The target is a HEAT repeat domain-containing protein, possibly just one domain of it: MPDNVGSWKPGPRVTELLFVDFDGLTADPDDVISDGLDGGYRERTKALREVLRDPGEDPAGRFLACVALTRWGDPVGYETVVQGAGSPESVPWRGAAYDRLYGHDDTFGVLADAVGDSSDMVEERGTADQRLEAAASLLNVADRVPFDRHISSLLHQDVVAACPDVIKATVARGVVRLTEESPRHDLGLQLALLIEAVGRVDRSWSEEAACHLAAAHPGERALKELSADRDGLPLG

The starting binder is a nanobody (VHH), numbered sequentially along its chain: QVQLVESGGGLVRTGGSLRLSCAASGSISSGYRFKWYRQAPGLQREWIATISNPLWTYYASSVEGRFTGSRENEETVYLYLNNLEPEDTAVYYCEVKHRKGKPGYWGQGTQVTVSS

Folding the sequences together gives this model.
Amino acid sequence: MPDNVGSWKPGPRVTELLFVDFDGLTADPDDVISDGLDGGYRERTKALREVLRDPGEDPAGRFLACVALTRWGDPVGYETVVQGAGSPESVPWRGAAYDRLYGHDDTFGVLADAVGDSSDMVEERGTADQRLEAAASLLNVADRVPFDRHISSLLHQDVVAACPDVIKATVARGVVRLTEESPRHDLGLQLALLIEAVGRVDRSWSEEAACHLAAAHPGERALKELSADRDGLPLG
Amino acid sequence: QVQLVESGGGLVRTGGSLRLSCAASGSISSGYRFKWYRQAPGLQREWIATISNPLWTYYASSVEGRFTGSRENEETVYLYLNNLEPEDTAVYYCEVKHRKGKPGYWGQGTQVTVSS
């Protein structure tokens, strides 16, 4: 159940760091994070790490700090993502970004976007391996945690090439879960997107996995993705 | 290709209320965020609210407590303007922006005029 609808206000540190842009004007965190990519991140990284590490800080503010640090390719952001993926029910910001249209906690999906999108920062920051580790940790829980379409943000060519066995294992566990449970979120869609991604490097596995998923009654969005992928793949 | 239409602006007295709407036509996924800005004559455009999916709606301090945003569906948001003051007189703009910072889509704006 969402606890923070419509009334959350950032504390003073989060306000200064993520609701004021680099020209001193009021902005939302999306714009601040985006503007920081041009080098402004250097001015705010240390303070955001302090927010993220402070258990006395509001959990939603710590979540936004994690998103910003991760998008900027910061090792503390990636490390925090790995730790959260290791214990997803225990993260302090569970529910801080709830998708009311689709009825699920979107915080891991938002972190997946930050990890995936940070590919443009890792050379400058020296954190390419940490990004791959964070991506693998998120992919490893995609059978249990809602990502919806945000899972696709992780599925860059380098991630799929580095982590095919993690993805395959996650799909196998997810198909079993669909046959034995009724997950609250669209697990079938996430699995379909994972299968399609691995199909770029292992077509025969992808074909077999797609059949297993389809037989597990994965839902209409998943079936649509599986059929669209096959229609778009003529043999040359 | 997205087209935005703002509506609901007009002339009101101090203390009055208005409801602005922003309706998108074209394909908008749930990953897009609606943002409200305003621009008074001679001033820079000021961000005032973000209405997102998921949960978080963010407000600038200048309007917090007086303005309330809501999202009706993936394509339509409202901004309720309450306890309006002459300083709120501006053209109000809606932007729909992708999370990756790509250029957003903008409406043409709707005039709000608050008289004494």
């Amino acid at each position: 159940m969402p606890d923070n609808v419509g009334s959350w206000k950032p504390g003073p540190r989060v306000t200064e760091l993520l609701f004021v842009d680099f020209d001193g004007l009021t902005a939302d965190p999306d714009d601040v994070i985006s503007d920081g990519l041009d080098g402004g991140y250097r001015e705010r990284t240390k303070a955001l790490r302090e927010v993220l590490r402070d258990p006395g800080e509001d959990p939603a503010g710590r979540f936004l700090a994690c998103v910003a640090l991760t998008r900027w390719g910061d090792p503390v952001g990636y490390e925090t993502v790995v730790q959260g993926a290791g214990s997803p029910e225990s993260v302090p910001w569970r529910g801080a970004a709830y998708d009311r249209l689709y009825g699920h906690d979107d915080t891991f999906g938002v972190l997946a976007d930050a990890v995936g999108d940070s590919s443009d920062m890792v050379e400058e920051r020296g954190t390419a391996d940490q990004r791959l580790e964070a991506a693998a940790s998120l992919l490893n829980v995609a059978d249990r945690v809602p990502f919806d379409r945000h899972i696709s943000s992780l599925l860059h060519q380098d991630v799929v090439a580095a982590c095919p066995d993690v993805i395959k294992a996650t799909v196998a566990r997810g198909v079993v879960r669909l046959t034995e449970e009724s997950p609250r979120h669209d697990l079938g869609l996430q699995l379909a997107l994972l299968i399609e991604a691995v199909g770029r490097v292992d077509r025969s596995w992808s074909e077999e996995a797609a059949c297993h998923l389809a037989a597990a009654h994965p839902g209409e969005r998943a079936l649509k993705e599986l059929s669209a992928d096959r229609d778009g793949l003529p043999l040359g | 290709q997205v087209q935005l239409v703002e509506s609901g602006g007009g002339l009101v007295r101090t203390g009055g209320s208005l409801r602005l709407s922003c309706a998108a036509s074209g394909s908008i996924s749930s990953g897009y965020r609606f943002k409200w800005y305003r621009q008074a004559p001679g001033l820079q455009r000021e961000w005032i609210a973000t209405i997102s999916n998921p949960l978080w709606t963010y407000y600038a301090s200048s309007v917090e407590g007086r303005f309330t945003g809501s999202r009706e569906n993936e394509e339509t948001v409202y901004l309720y303007l309450n306890n309006l003051e002459p300083e709120d007189t501006a053209v109000y703009y809606c932007e729909v922006k992708h999370r990756k910072g790509k250029p957003g889509y903008w409406g043409q704006g709707t005039q709000v005029t608050v008289s004494s």

All structures and binding outcomes here are computed predictions, not measurements.

## Variant 1: Y58→W

The first swap was Y58→W in the binder's CDR2, where the tyrosine lay against target W8, F19 and P29. The variant scored above the starting design and was carried forward. Tryptophan kept those contacts and also reached target D28 and L64. The larger ring probably covered this mostly nonpolar patch more completely.

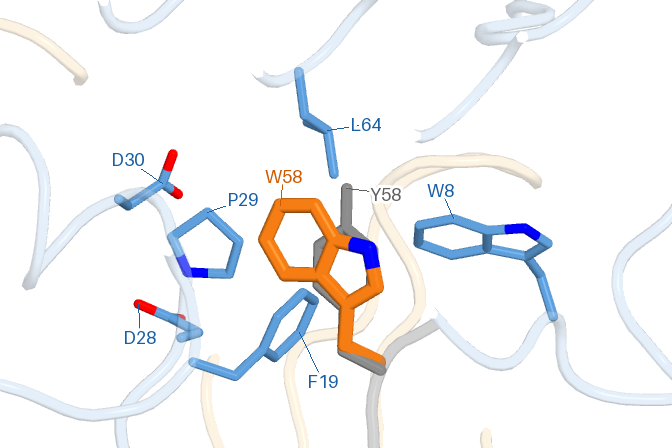
Y58→W among target W8, F19, D28, P29 and L64, with the old side chain gray, the new one orange and target residues blue. Only one of the repeated predictions is pictured each time, with dashes for its possible hydrogen bonds; the text follows the consensus of the predictions, so the two can differ.

## Variant 2: W58→V

W58→V put a small, branched side chain in place of that tryptophan, which touched target W8, F19, D28, P29 and L64. This was inferior by the score, so W58 stayed. Valine reached only F19 and D28, and the binder shifted, gaining salt bridges from its R33 but losing framework contacts with target K9 and Y102. Being hydrophobic was apparently not enough without the reach of a large ring.

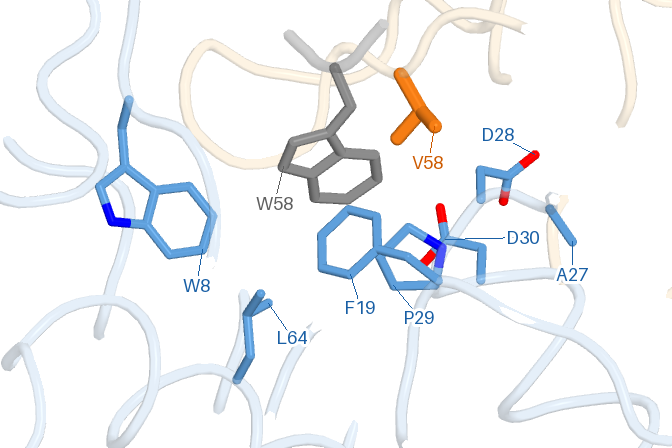
W58→V beside target W8, F19, D28, P29 and L64.

## Variant 3: T50→K

Binder T50, in CDR2, sat against target D28 and hydrogen-bonded to it. With T50→K, the design scored far below the best design so far, and the swap was dropped. No reliable pose emerged, leaving no new contacts to inspect. Lysine complements aspartate in charge, but it may have been too long for this spot, and binder K35 already paired with D28.

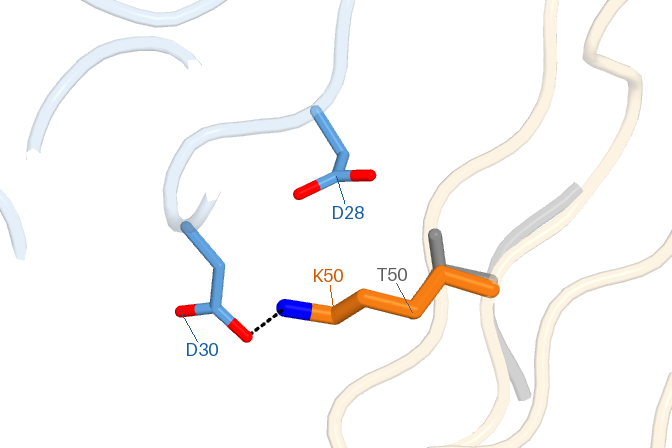
T50→K near target D28 and D30.

## Variant 4: P54→N

Next came P54→N in CDR2, at a proline then resting on target Y98. The result was far superior by the score and became the best design so far.

The asparagine only grazed target Y98 and R100, which hardly explains so large a gain. Nearby, binder W56 picked up target A97 and W58 picked up D30, while binder L55 lost A97. Proline restricts the backbone, so removing it may have let the loop seat its aromatic residues better.

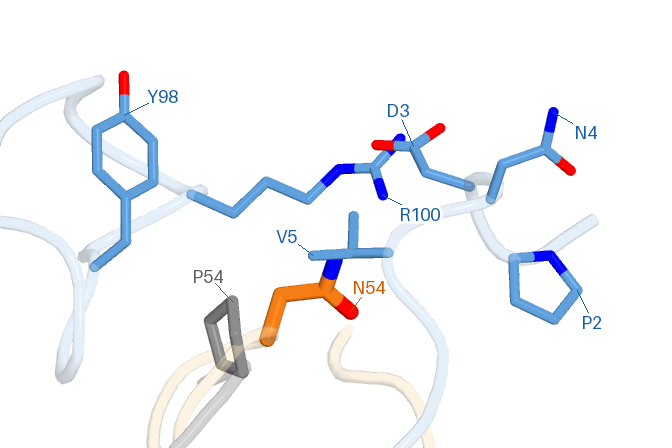
P54→N near target Y98 and R100.

## Variant 5: N54→L, L55→V, Y59→I, G101→Q

This variant combined N54→L, L55→V and Y59→I in CDR2 with G101→Q in CDR3. Beforehand, N54 brushed target Y98 and R100, L55 brushed Y98, G101 brushed S34, and Y59 had no consistent partner. It scored below the best design so far, and none of the swaps was kept.

Binder L54 now lay against target A97 and D106, and V55 against R100, while I59 and Q101 held no lasting contacts. A leucine beside an aspartate or the loss of a flexible glycine could have been costly, but the effects cannot be separated.

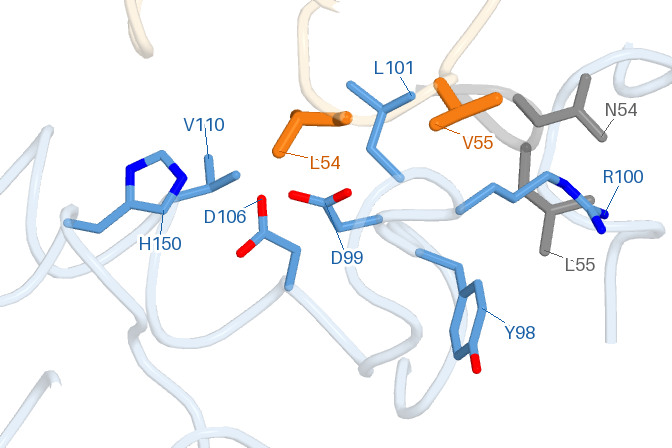
N54→L and L55→V near target Y98, R100 and D106, with the old binder laid onto the new pose.

## Variant 6: S30→Y, S52→L, W56→F, K100→R

The swaps here were S30→Y in CDR1, S52→L and W56→F in CDR2, and K100→R in CDR3. S30 had barely reached target R149 and H150, and S52 had no steady contact. W56 sat on target F63, L64, A97 and V110, and K100 on D117. Together they scored above the best design so far, and all four were carried forward.

Binder Y30 settled against R149 and H150, while L52 still had no partner. F56 kept F63, L64 and A97, trading V110 for W8 and A60. Binder R100 formed a salt bridge with D117, despite lying near the target's positively charged R71. The added tyrosine surface and the salt bridge are plausible contributors, though neither was tested alone.

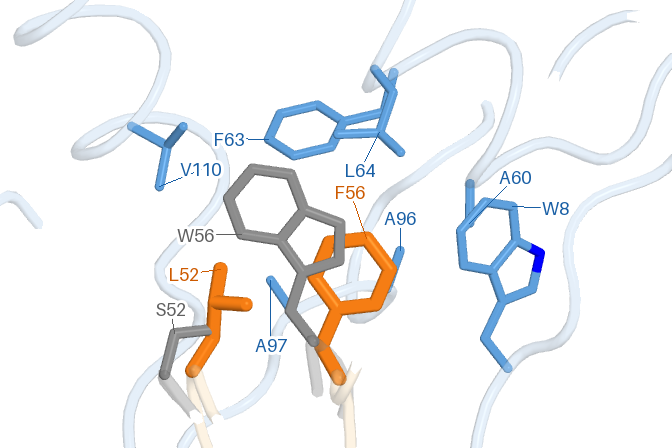
W56→F and S52→L, shown with target W8, A60, F63, L64, A97 and V110.

## Variant 7: Y30→W, N53→E, F56→L, W58→S

Y30→W in CDR1 was joined by N53→E, F56→L and W58→S in CDR2. Y30 had rested on target R149 and H150, and N53 had skimmed D99 and D106. F56 had occupied the patch of target W8, A60, F63, L64 and A97, with W58 on F19, D28, P29 and D30. By the score, the combination was far inferior, and it was discarded.

Binder W30 kept the tyrosine's partners, but L56 retained only W8, and S58 scarcely touched the target. E53 placed a negative charge near D99 and D106. Lost aromatic packing and charge repulsion probably both hurt, in unknown proportions.

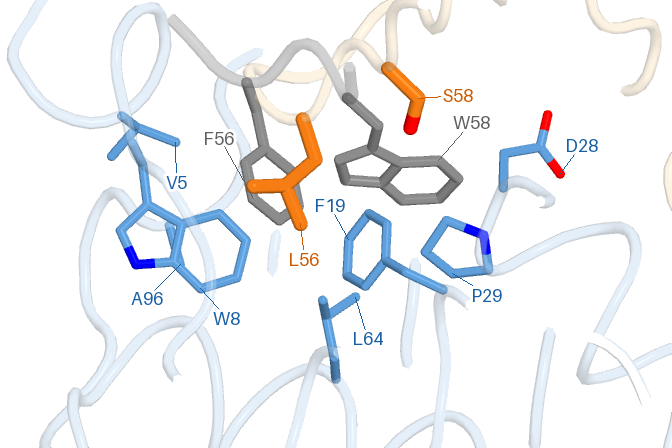
F56→L and W58→S near target W8, F19, D28, P29 and L64.

## Variant 8: N54→Y

N54→Y replaced a CDR2 asparagine that had no steady target contact in the best design so far. The score was essentially unchanged, and N54 was retained. The tyrosine just grazed target R100, while binder F56 lost touch with F63 and L64. The ring seemingly found little to pack against here.

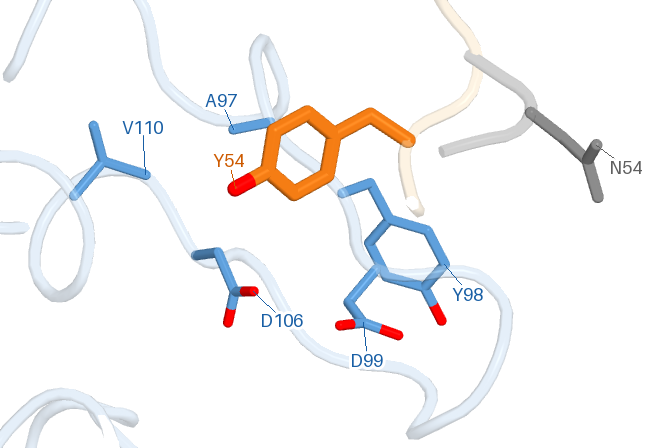
N54→Y near target A97, Y98, D99 and D106, with the old binder laid onto the new pose.

## Variant 9: R99→W, G101→L

Both R99→W and G101→L were in CDR3. Binder R99 had formed salt bridges with target D113 and D117 and a hydrogen bond with S153, while G101 lightly touched S34. The pair scored far below the best design so far and was not kept.

W99 lay against target V67, R71, D113, A114 and D117 and hydrogen-bonded to D117, but it could not form salt bridges. L101 had no stable contact. The pose also moved, and binder W58 lost target D28 and D30. Broader packing probably could not replace a positive charge on this acidic helix, although the glycine swap may share the blame.

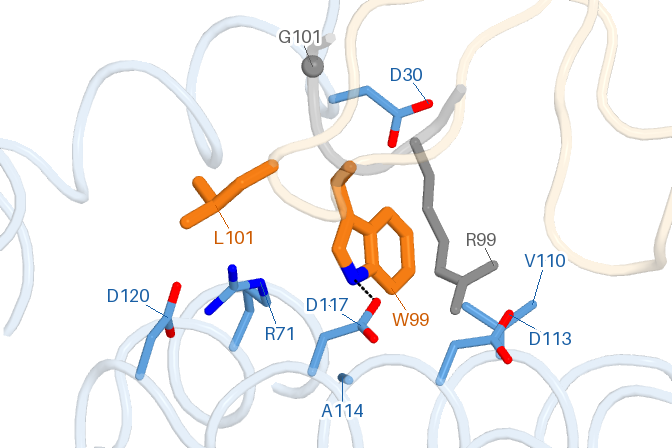
R99→W and G101→L, shown with target R71, D113, A114 and D117.

## Variant 10: T57→N, K97→N

T57→N changed a CDR2 residue with no regular partner, and K97→N changed the CDR3 lysine that formed a salt bridge with target D31. This variant proved far inferior by the score, so both swaps were dropped.

Binder N57 brushed target G6 and W8, and N97 made no steady contact. Binder Y37 gained a hydrogen bond to D31, while Y30 left target R149 and H150 for Y102. Losing the salt bridge is the likeliest cause, though it was not isolated.

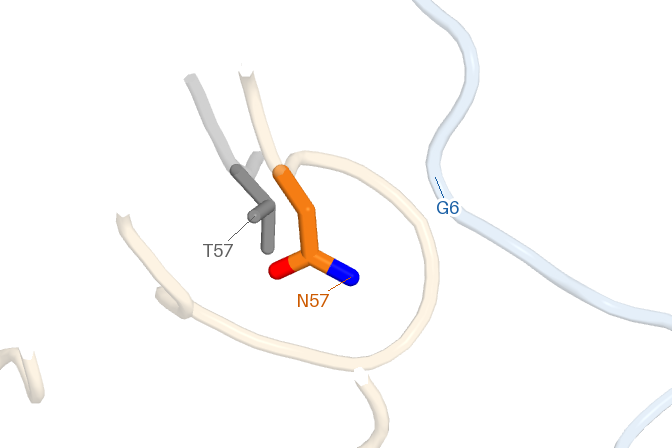
T57→N beside target G6.

## Variant 11: N54→M

N54→M returned to the CDR2 asparagine that lacked a steady partner. It scored about level with the best design so far, which stayed as it was. Methionine lay against target R100, and binder Y30 gained a hydrogen bond to D113, with no net benefit. Since asparagine, tyrosine and methionine fared alike, the earlier gain at this position probably came from removing proline.

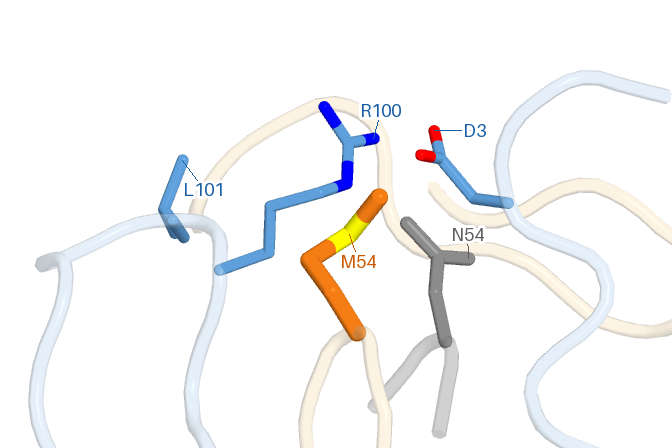
N54→M near target D3, R100 and L101.

## Variant 12: Y59→K

Binder Y59, in CDR2, was only just touching target F19 when Y59→K was tried. The score hardly moved, and the tyrosine remained. Lysine made a hydrogen bond to the backbone of target G6. Such a bond at the edge of an interface competes with water, which may be why it added so little.

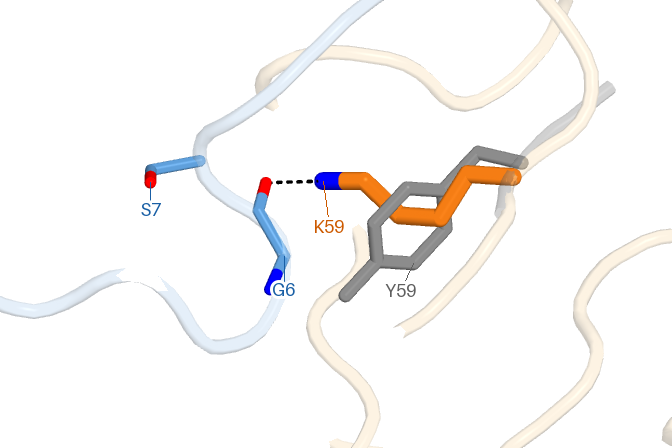
Y59→K beside target G6 and S7.

## Variant 13: N53→R, K97→L

This variant paired N53→R in CDR2 with K97→L in CDR3. N53 had been in light contact with target D99 and D106, and K97 had its salt bridge to D31. The design scored far below the best design so far and was set aside.

It gave no dependable pose, so contacts could not explain the result. Arginine might have suited the nearby aspartates, or might have crowded the loop. However, both variants lacking K97 fell steeply, which suggests that the pairing with D31 mattered.

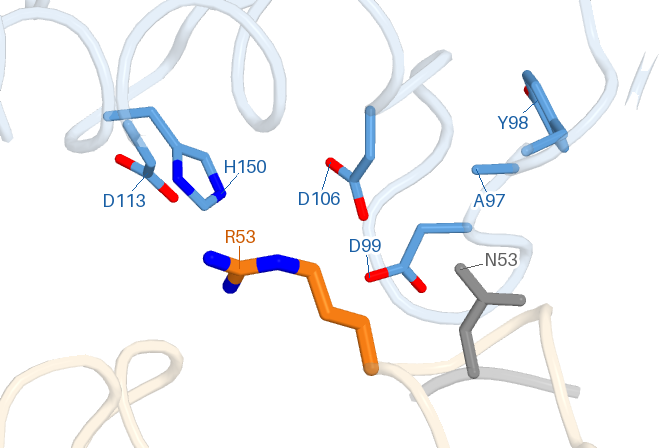
N53→R near target D99 and D106, with the variant laid onto the earlier design's pose.

## Variant 14: L55→G, F56→W

L55→G and F56→W altered neighboring CDR2 residues. L55 had leaned on target Y98 and R100, and F56 on W8, A60, F63, L64 and A97. The variant was superior by the score, and both swaps were kept.

G55 gave up the leucine's contacts, W56 touched the same residues as the phenylalanine, and binder N54 came to rest on target D106. Glycine may have eased the loop's turn, or tryptophan may have filled the patch better. Neither can be credited alone.

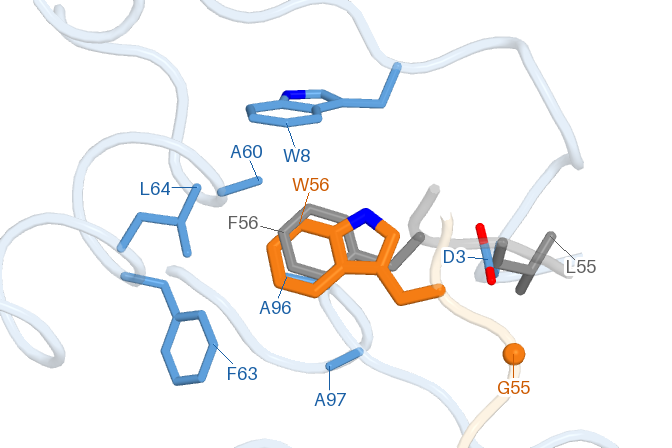
F56→W and L55→G, shown with target W8, A60, F63, L64 and A97.

## The best design and what the target wants

Variant 14 was the best overall, scoring far above the start with a confidently predicted interface. It carried S30→Y, S52→L, P54→N, L55→G, Y58→W and K100→R, with position 56 back at its original tryptophan.

Final sequence: QVQLVESGGGLVRTGGSLRLSCAASGSISYGYRFKWYRQAPGLQREWIATILNNGWTWYASSVEGRFTGSRENEETVYLYLNNLEPEDTAVYYCEVKHRRGKPGYWGQGTQVTVSS

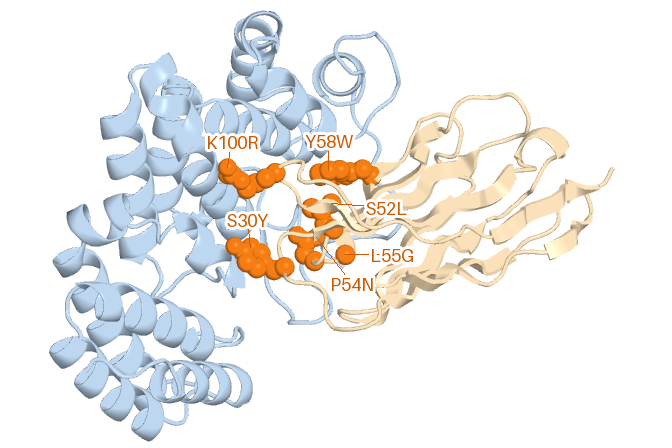
The whole final complex, with the target pale blue, the binder pale orange and side chains that differ from the start as orange spheres.

The predictions favor large aromatic residues at binder positions 56 and 58, over the nonpolar surface formed by target W8, F19, P29, A60, F63, L64 and A97. Tryptophan did best at 58, and both tryptophan and phenylalanine served at 56. They also favor a compact T50 at target D28 and a residue other than proline at 54. Y30 against target R149 and H150, and G55 in CDR2, belonged to improved designs but were never tested separately.

Around that core, the modelled interface relies on positive side chains facing the target's aspartates. Binder K97 pairs with D31, R99 with D113 and D117, and R100 with D117 and D120. Binder R33 and K35, which were never swapped, meet the D28, D30 and D31 cluster.

For predicted binding, avoid shrinking the aromatics, placing lysine at 50 or restoring proline at 54. On the evidence of combined swaps, also avoid neutralizing K97 or R99 and putting an acid at 53. Further changes at 54 and 59 offered no predicted gain.